Mutating a nanobody against gluconokinase

The target is gluconokinase from Pseudomonadota, an enzyme that phosphorylates gluconate. The site combines a largely helical surface with a loop near the N terminus and a second loop from later in the chain.

Target sequence: MGVSGCGKSEIGARLAERLGCRHIEGDAYHSRHNIQKMAAGIPLDDADREDWLERLSEELALARKGGAGLVLSCSALKRKYRDLLRQGDPDVVFVHLSGPRSLIEERMRVRPNHFMPVSLLDSQFRDLQPLDASETGVVMDVGLPPDELVKKVLECIDKT

Starting nanobody: QVQLVESGGGLVQAGGSLRLSCAASGNLSNFYIMGWYRQTPGSQRELVATILRDNGDYAGNTNYVDSVKGRFTISGDNAKNTVYLQMSSLKPEDTAVYYCNLLQWVPIGGSFYNYWGQGTQVTVSS

Predicted starting complex, target first:
Amino acid sequence: MGVSGCGKSEIGARLAERLGCRHIEGDAYHSRHNIQKMAAGIPLDDADREDWLERLSEELALARKGGAGLVLSCSALKRKYRDLLRQGDPDVVFVHLSGPRSLIEERMRVRPNHFMPVSLLDSQFRDLQPLDASETGVVMDVGLPPDELVKKVLECIDKT
Amino acid sequence: QVQLVESGGGLVQAGGSLRLSCAASGNLSNFYIMGWYRQTPGSQRELVATILRDNGDYAGNTNYVDSVKGRFTISGDNAKNTVYLQMSSLKPEDTAVYYCNLLQWVPIGGSFYNYWGQGTQVTVSS
Repeated sequence: MGVSGCGKSEIGARLAERLGCRHIEGDAYHSRHNIQKMAAGIPLDDADREDWLERLSEELALARKGGAGLVLSCSALKRKYRDLLRQGDPDVVFVHLSGPRSLIEERMRVRPNHFMPVSLLDSQFRDLQPLDASETGVVMDVGLPPDELVKKVLECIDKT
Repeated sequence: QVQLVESGGGLVQAGGSLRLSCAASGNLSNFYIMGWYRQTPGSQRELVATILRDNGDYAGNTNYVDSVKGRFTISGDNAKNTVYLQMSSLKPEDTAVYYCNLLQWVPIGGSFYNYWGQGTQVTVSS
């Protein structure tokens, strides 16, 4: 989990490879409506995300039923979004890739032809509700090298 | 990278017609918005029309600025990754440089990528 540009896709793919399971990119499950709204610089609201999160929750439920692991890259910024995902698999572990806004903005800015409306990024940082003490998960510093991040996540998962 | 190649601009008399085309090539996603913008000297680029391409199909939503509704039509050729702007009933105020634009959603990283053509001149004489 985390804001856009925090490395969810890269770290998710590496974790899935190391765990020998599927990787699902949550942003691939957005409706046309959601993508067009974001293209216009209009942040998604809770209603816009409901169907999207339900589809992702169903993928978690299918993986649980099949007895296979799954790594899902999803922003999951609010507690209520994380609660919707837990309806699919109550044993899901959240990995929050956390870092300063300035670092995340710099990483996005150096990408050729990259386009991120400031309003969308502002909305994501405003919506971010950190993992609370009742939630199963870990917080990781995005400033760490990717291989070190993955190693630390795997160590935390193994201790559970 | 994505490349955009525009064609079809030129000089036309008021009331006439032109058809612009824009061919997209390179690393295209399954979901992108193509469109046309226009610019006169000293002004910002103005949106003219957009069309959605979803999973190889241009049957998606179109959008037009009010000043061109009923006169301009945007369409796509699924086989060629090409969009067209059919311009009819042209007016002197339609004189501008017309730019092709592609805005693509890349699910990996959850980001938009924005690409522009070189522009093609449309001149409408009174």

Both chains are numbered sequentially, without an antibody numbering scheme. Structures and outcomes alike are computed rather than measured, with each effect reflecting how favorable a modelled interface appears.

Most starting contacts come from the nanobody's third binding loop, CDR3, which meets target D27, A28, I35, M38 and A39 on the helical surface, S4 and S9 near the N terminus, and the loop residues N113 to F115. CDR1 and CDR2 gather around target R32. Each variant is compared with the parent, the best design so far.

The variant P107H, in CDR3, has lower predicted affinity than the parent. Proline rests against target D27 and A28, whereas the histidine variant cannot be placed reliably. Proline restricts the backbone, so its replacement may cost both a close fit and some control of loop shape.

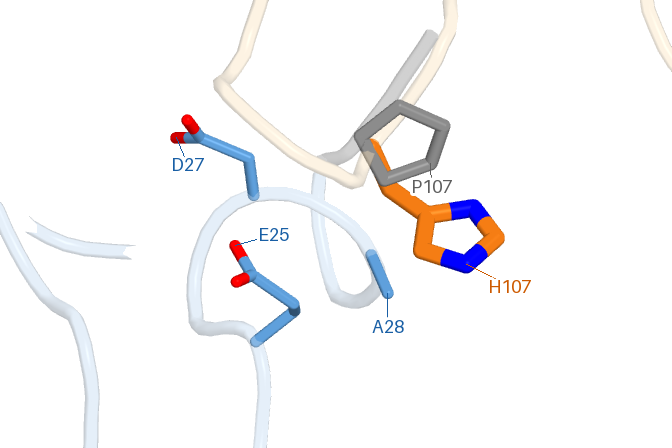
P107H beside target E25, D27 and A28, with the old side chain gray, the new one orange and target residues blue. The close-ups each come from a single predicted structure, whose polar contacts are dashed; the text counts only contacts that most of the models share.

In CDR1, I33T lowers predicted affinity. The isoleucine only grazes target Q36 and A39, and the threonine variant has no dependable modelled position. Such light contact does not explain the loss, though isoleucine may help support neighboring binder residues.

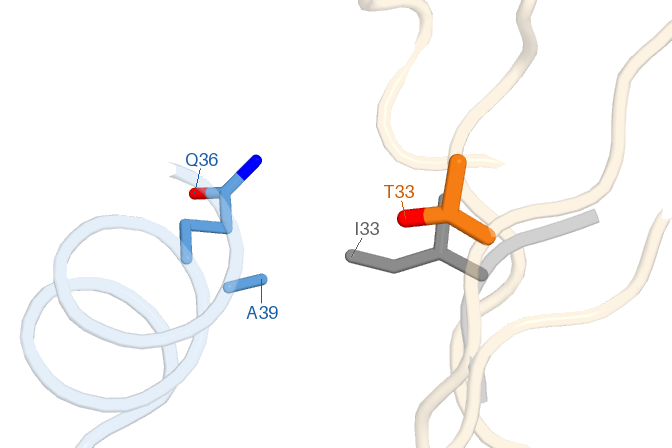
I33T with target Q36 and A39.

With G110I, in CDR3, predicted affinity is lower. The glycine backbone hydrogen-bonds to target S4, but the arrangement with isoleucine is uncertain. Glycine needs little room and allows backbone angles that a branched residue resists, and either property could matter here.

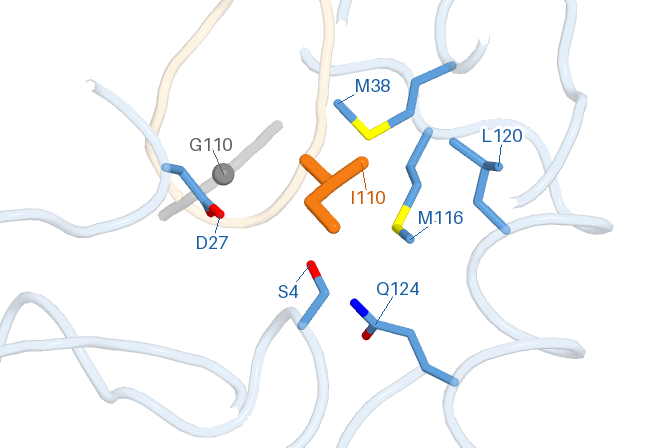
G110I among target S4, D27, M38, M116, L120 and Q124.

G110M also gives lower predicted affinity. No trustworthy structure shows whether the bond to target S4 survives. Methionine is flexible and unbranched, which suggests that the difficulty at this position goes beyond branching.

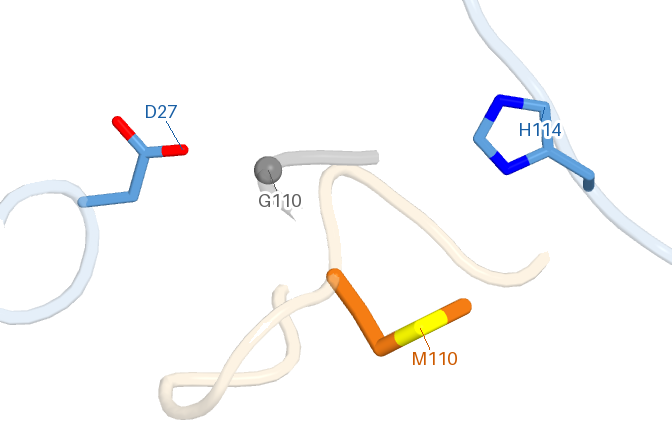
G110M near target D27 and H114.

The CDR3 mutation F112Y makes predicted affinity far lower. Phenylalanine sits among target I35, M38, A39 and F115, and its backbone hydrogen-bonds to that of target F115. The tyrosine variant cannot be positioned with confidence. Its only addition is a hydroxyl, which probably lacks room or a polar partner in this hydrophobic pocket.

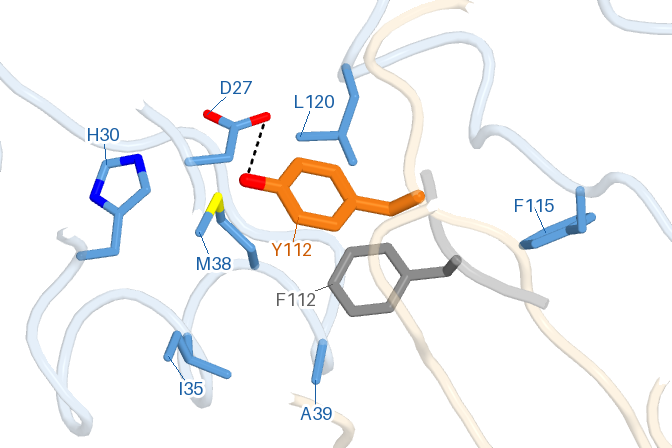
F112Y with target D27, H30, I35, M38, A39, F115 and L120.

Predicted affinity is lower for F112L as well. Leucine's contacts are uncertain, but it is smaller than phenylalanine and lacks the flat ring. Hydrophobic character alone seems insufficient for this pocket.

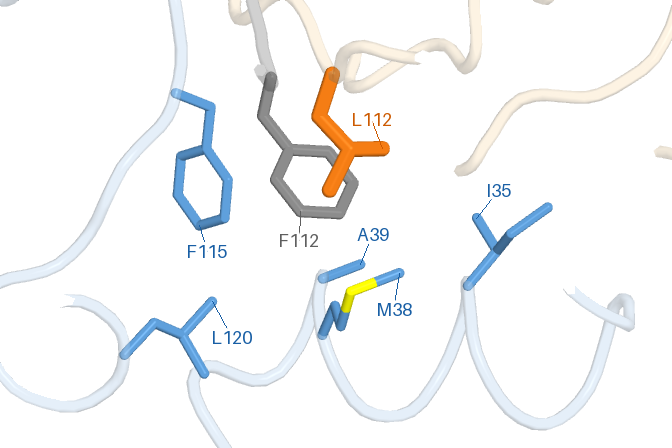
F112L with target I35, M38, A39, F115 and L120.

I108K, in CDR3, gives higher predicted affinity and becomes the parent. Both side chains merely brush target S9 and E25, and elsewhere binder N114 loses a backbone hydrogen bond to target N113. The contacts therefore do not explain the gain. Lysine may benefit from the nearby negative charge of target E25, although no salt bridge appears.

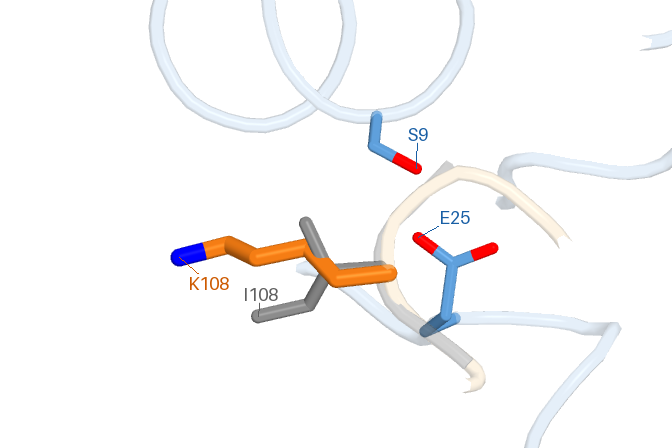
I108K beside target S9 and E25.

On the parent carrying K108, L103W leads to far lower predicted affinity. This CDR3 leucine lies against target A39 and F115, which also contact binder F112. No reliable arrangement emerges for tryptophan, whose large ring may crowd the shared hydrophobic patch.

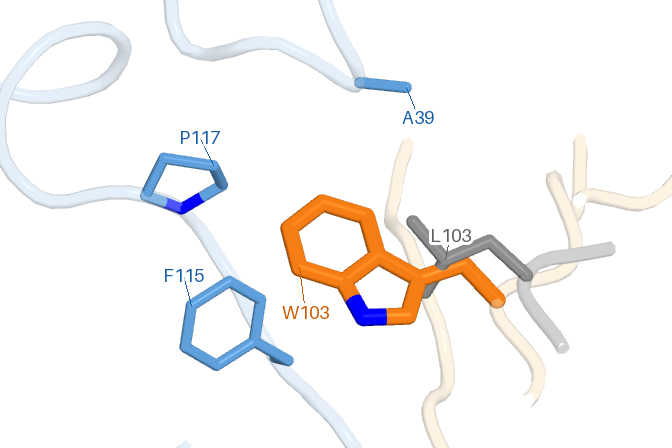
L103W with target A39, F115 and P117.

L103V likewise lowers predicted affinity sharply. Its placement is uncertain, but the shorter valine may fail to reach target A39 and F115. Losses with both a larger and a smaller residue suggest that leucine's particular shape matters.

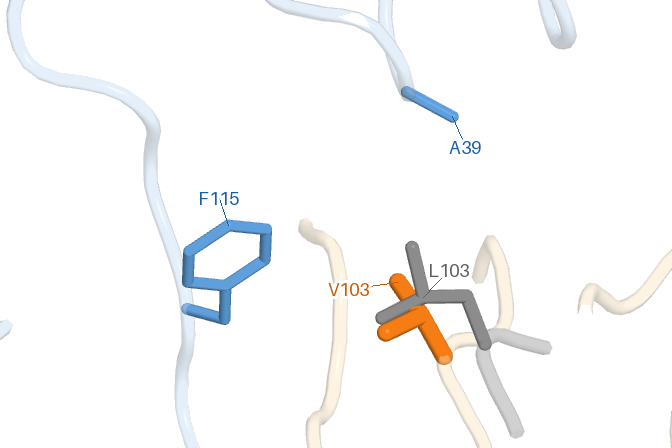
L103V with target A39 and F115.

For G110R, predicted affinity is far lower. The parent's backbone bond to target S4 gives way to a complex too uncertain to interpret. Branched, flexible and charged replacements all fare worse than glycine, consistent with a need for its small size or backbone freedom.

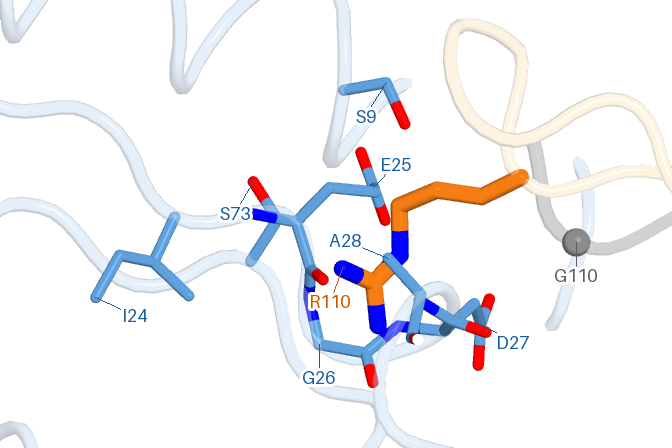
G110R laid onto the parent's pose, with target S9, I24, E25, G26, D27, A28 and S73.

S111Y leaves predicted affinity essentially unchanged, and the parent keeps serine. Both residues hydrogen-bond to target H114 and lie against it. This CDR3 position apparently has room for a ring but gains nothing from it.

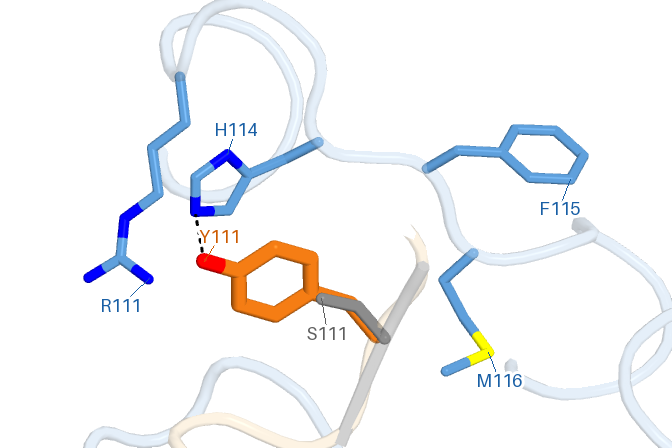
S111Y with target R111, H114, F115 and M116.

The mutation P107V results in lower predicted affinity. Valine keeps the contact with target A28 but trades target D27 for E25. Binder N114 regains its bond to target N113, while binder G110 loses its bond to target S4. These changes further along the loop support the idea that proline sets the shape of CDR3.

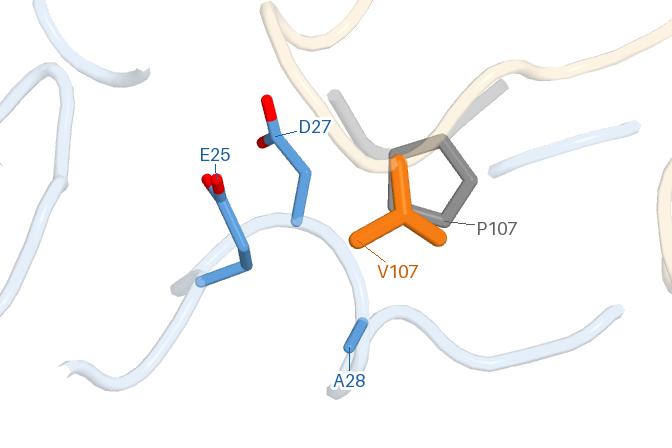
P107V beside target E25, D27 and A28.

Predicted affinity falls far below the parent's with F112R. The variant has no credible modelled fit to replace phenylalanine's hydrophobic packing. Burying a charge among target I35, M38, A39 and F115 would probably be costly, since arginine must shed water without gaining an opposite charge.

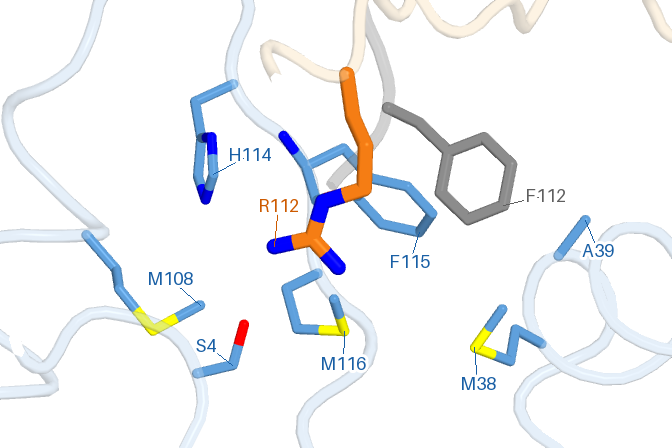
F112R laid onto the parent's pose, with target S4, M38, A39, M108, H114, F115 and M116.

N114Y, in CDR3, lowers predicted affinity. Asparagine makes a backbone-to-backbone hydrogen bond with target N113 and touches target F115. Tyrosine keeps both, adds another backbone bond to target N113, and leans on target N113 and H114. However, binder G110 loses its bond to target S4, so the extra local contact may come at the expense of the loop's overall fit.

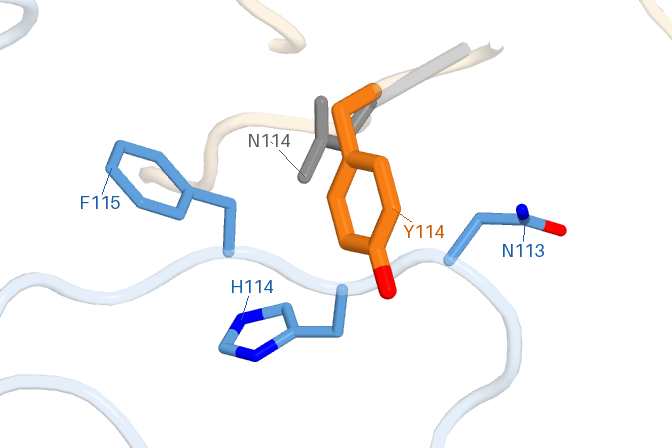
N114Y with target N113, H114 and F115.

With Y113D, also in CDR3, predicted affinity is higher, and the mutation joins I108K in the parent. Tyrosine rests on target N113, whereas aspartate only skims target P112, N113 and H114. Meanwhile binder S111 gains contact with target M116. Removing the ring may let the loop settle, and the negative charge may suit a target loop that carries R111.

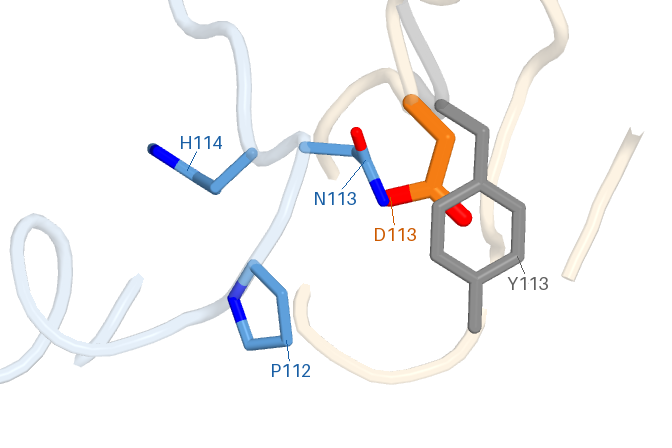
Y113D with target P112, N113 and H114.

N114G yields higher predicted affinity and is carried forward. Glycine keeps the backbone bond with target N113 but gives up contact with target F115. Elsewhere, binder I33 now nestles against target I35, Q36 and A39, while binder L52 loses contact with target Q36. Taken with the tyrosine result, this suggests that less bulk here lets the nanobody seat itself better.

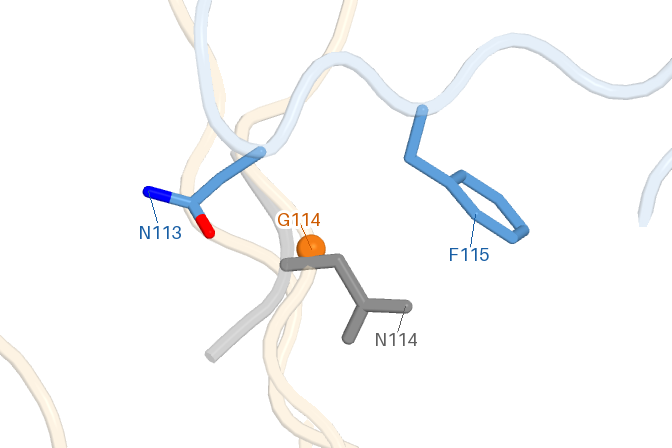
N114G with target N113 and F115.

On this parent, F112H makes predicted affinity far lower. Phenylalanine still fills its pocket and bonds to the backbone of target F115, and its backbone now also bonds to target R111. The histidine variant's contacts cannot be assigned reliably. Histidine is aromatic but smaller and more polar, so the pocket appears to favor a ring that is fully nonpolar.

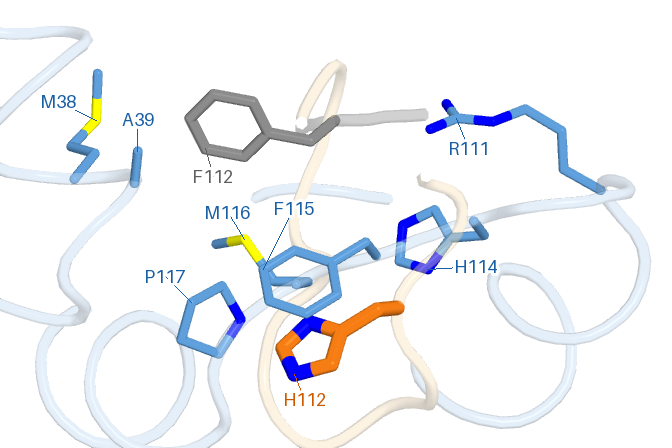
F112H laid onto the parent's pose, with target M38, A39, R111, H114, F115, M116 and P117.

The best design combines I108K, Y113D and N114G. Its predicted affinity is far higher than that of the starting nanobody, and its interface is modelled with confidence. In this complex, binder K108 lies against target S9, and binder D113 forms a salt bridge with target R111.

Final nanobody: QVQLVESGGGLVQAGGSLRLSCAASGNLSNFYIMGWYRQTPGSQRELVATILRDNGDYAGNTNYVDSVKGRFTISGDNAKNTVYLQMSSLKPEDTAVYYCNLLQWVPKGGSFDGYWGQGTQVTVSS

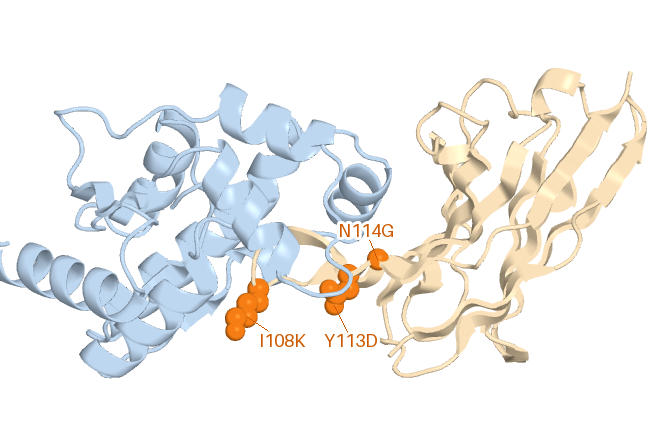
The whole final complex, with the target pale blue, the binder pale orange and the side chains that differ from the start as orange spheres.

The predictions favor a binder built around phenylalanine at 112 and leucine at 103, which together cover the hydrophobic patch of target I35, M38, A39 and F115. Every change of size or polarity tried at these positions lowers predicted affinity. Proline at binder 107 and glycine at 110 are also preferred, probably because they shape the loop that reaches target S4, and isoleucine fares better than threonine at 33. Binder W105 against target D27, I35 and M38, and binder F31 and D54 around target R32, persist in the interface, although their contributions are untested.

Around this core, the predictions favor lysine at binder 108, aspartate at 113 and glycine at 114, while 111 accepts serine or tyrosine. They argue against polar groups in the phenylalanine pocket, large side chains at 110 and added bulk at 114, even when that bulk makes new contacts.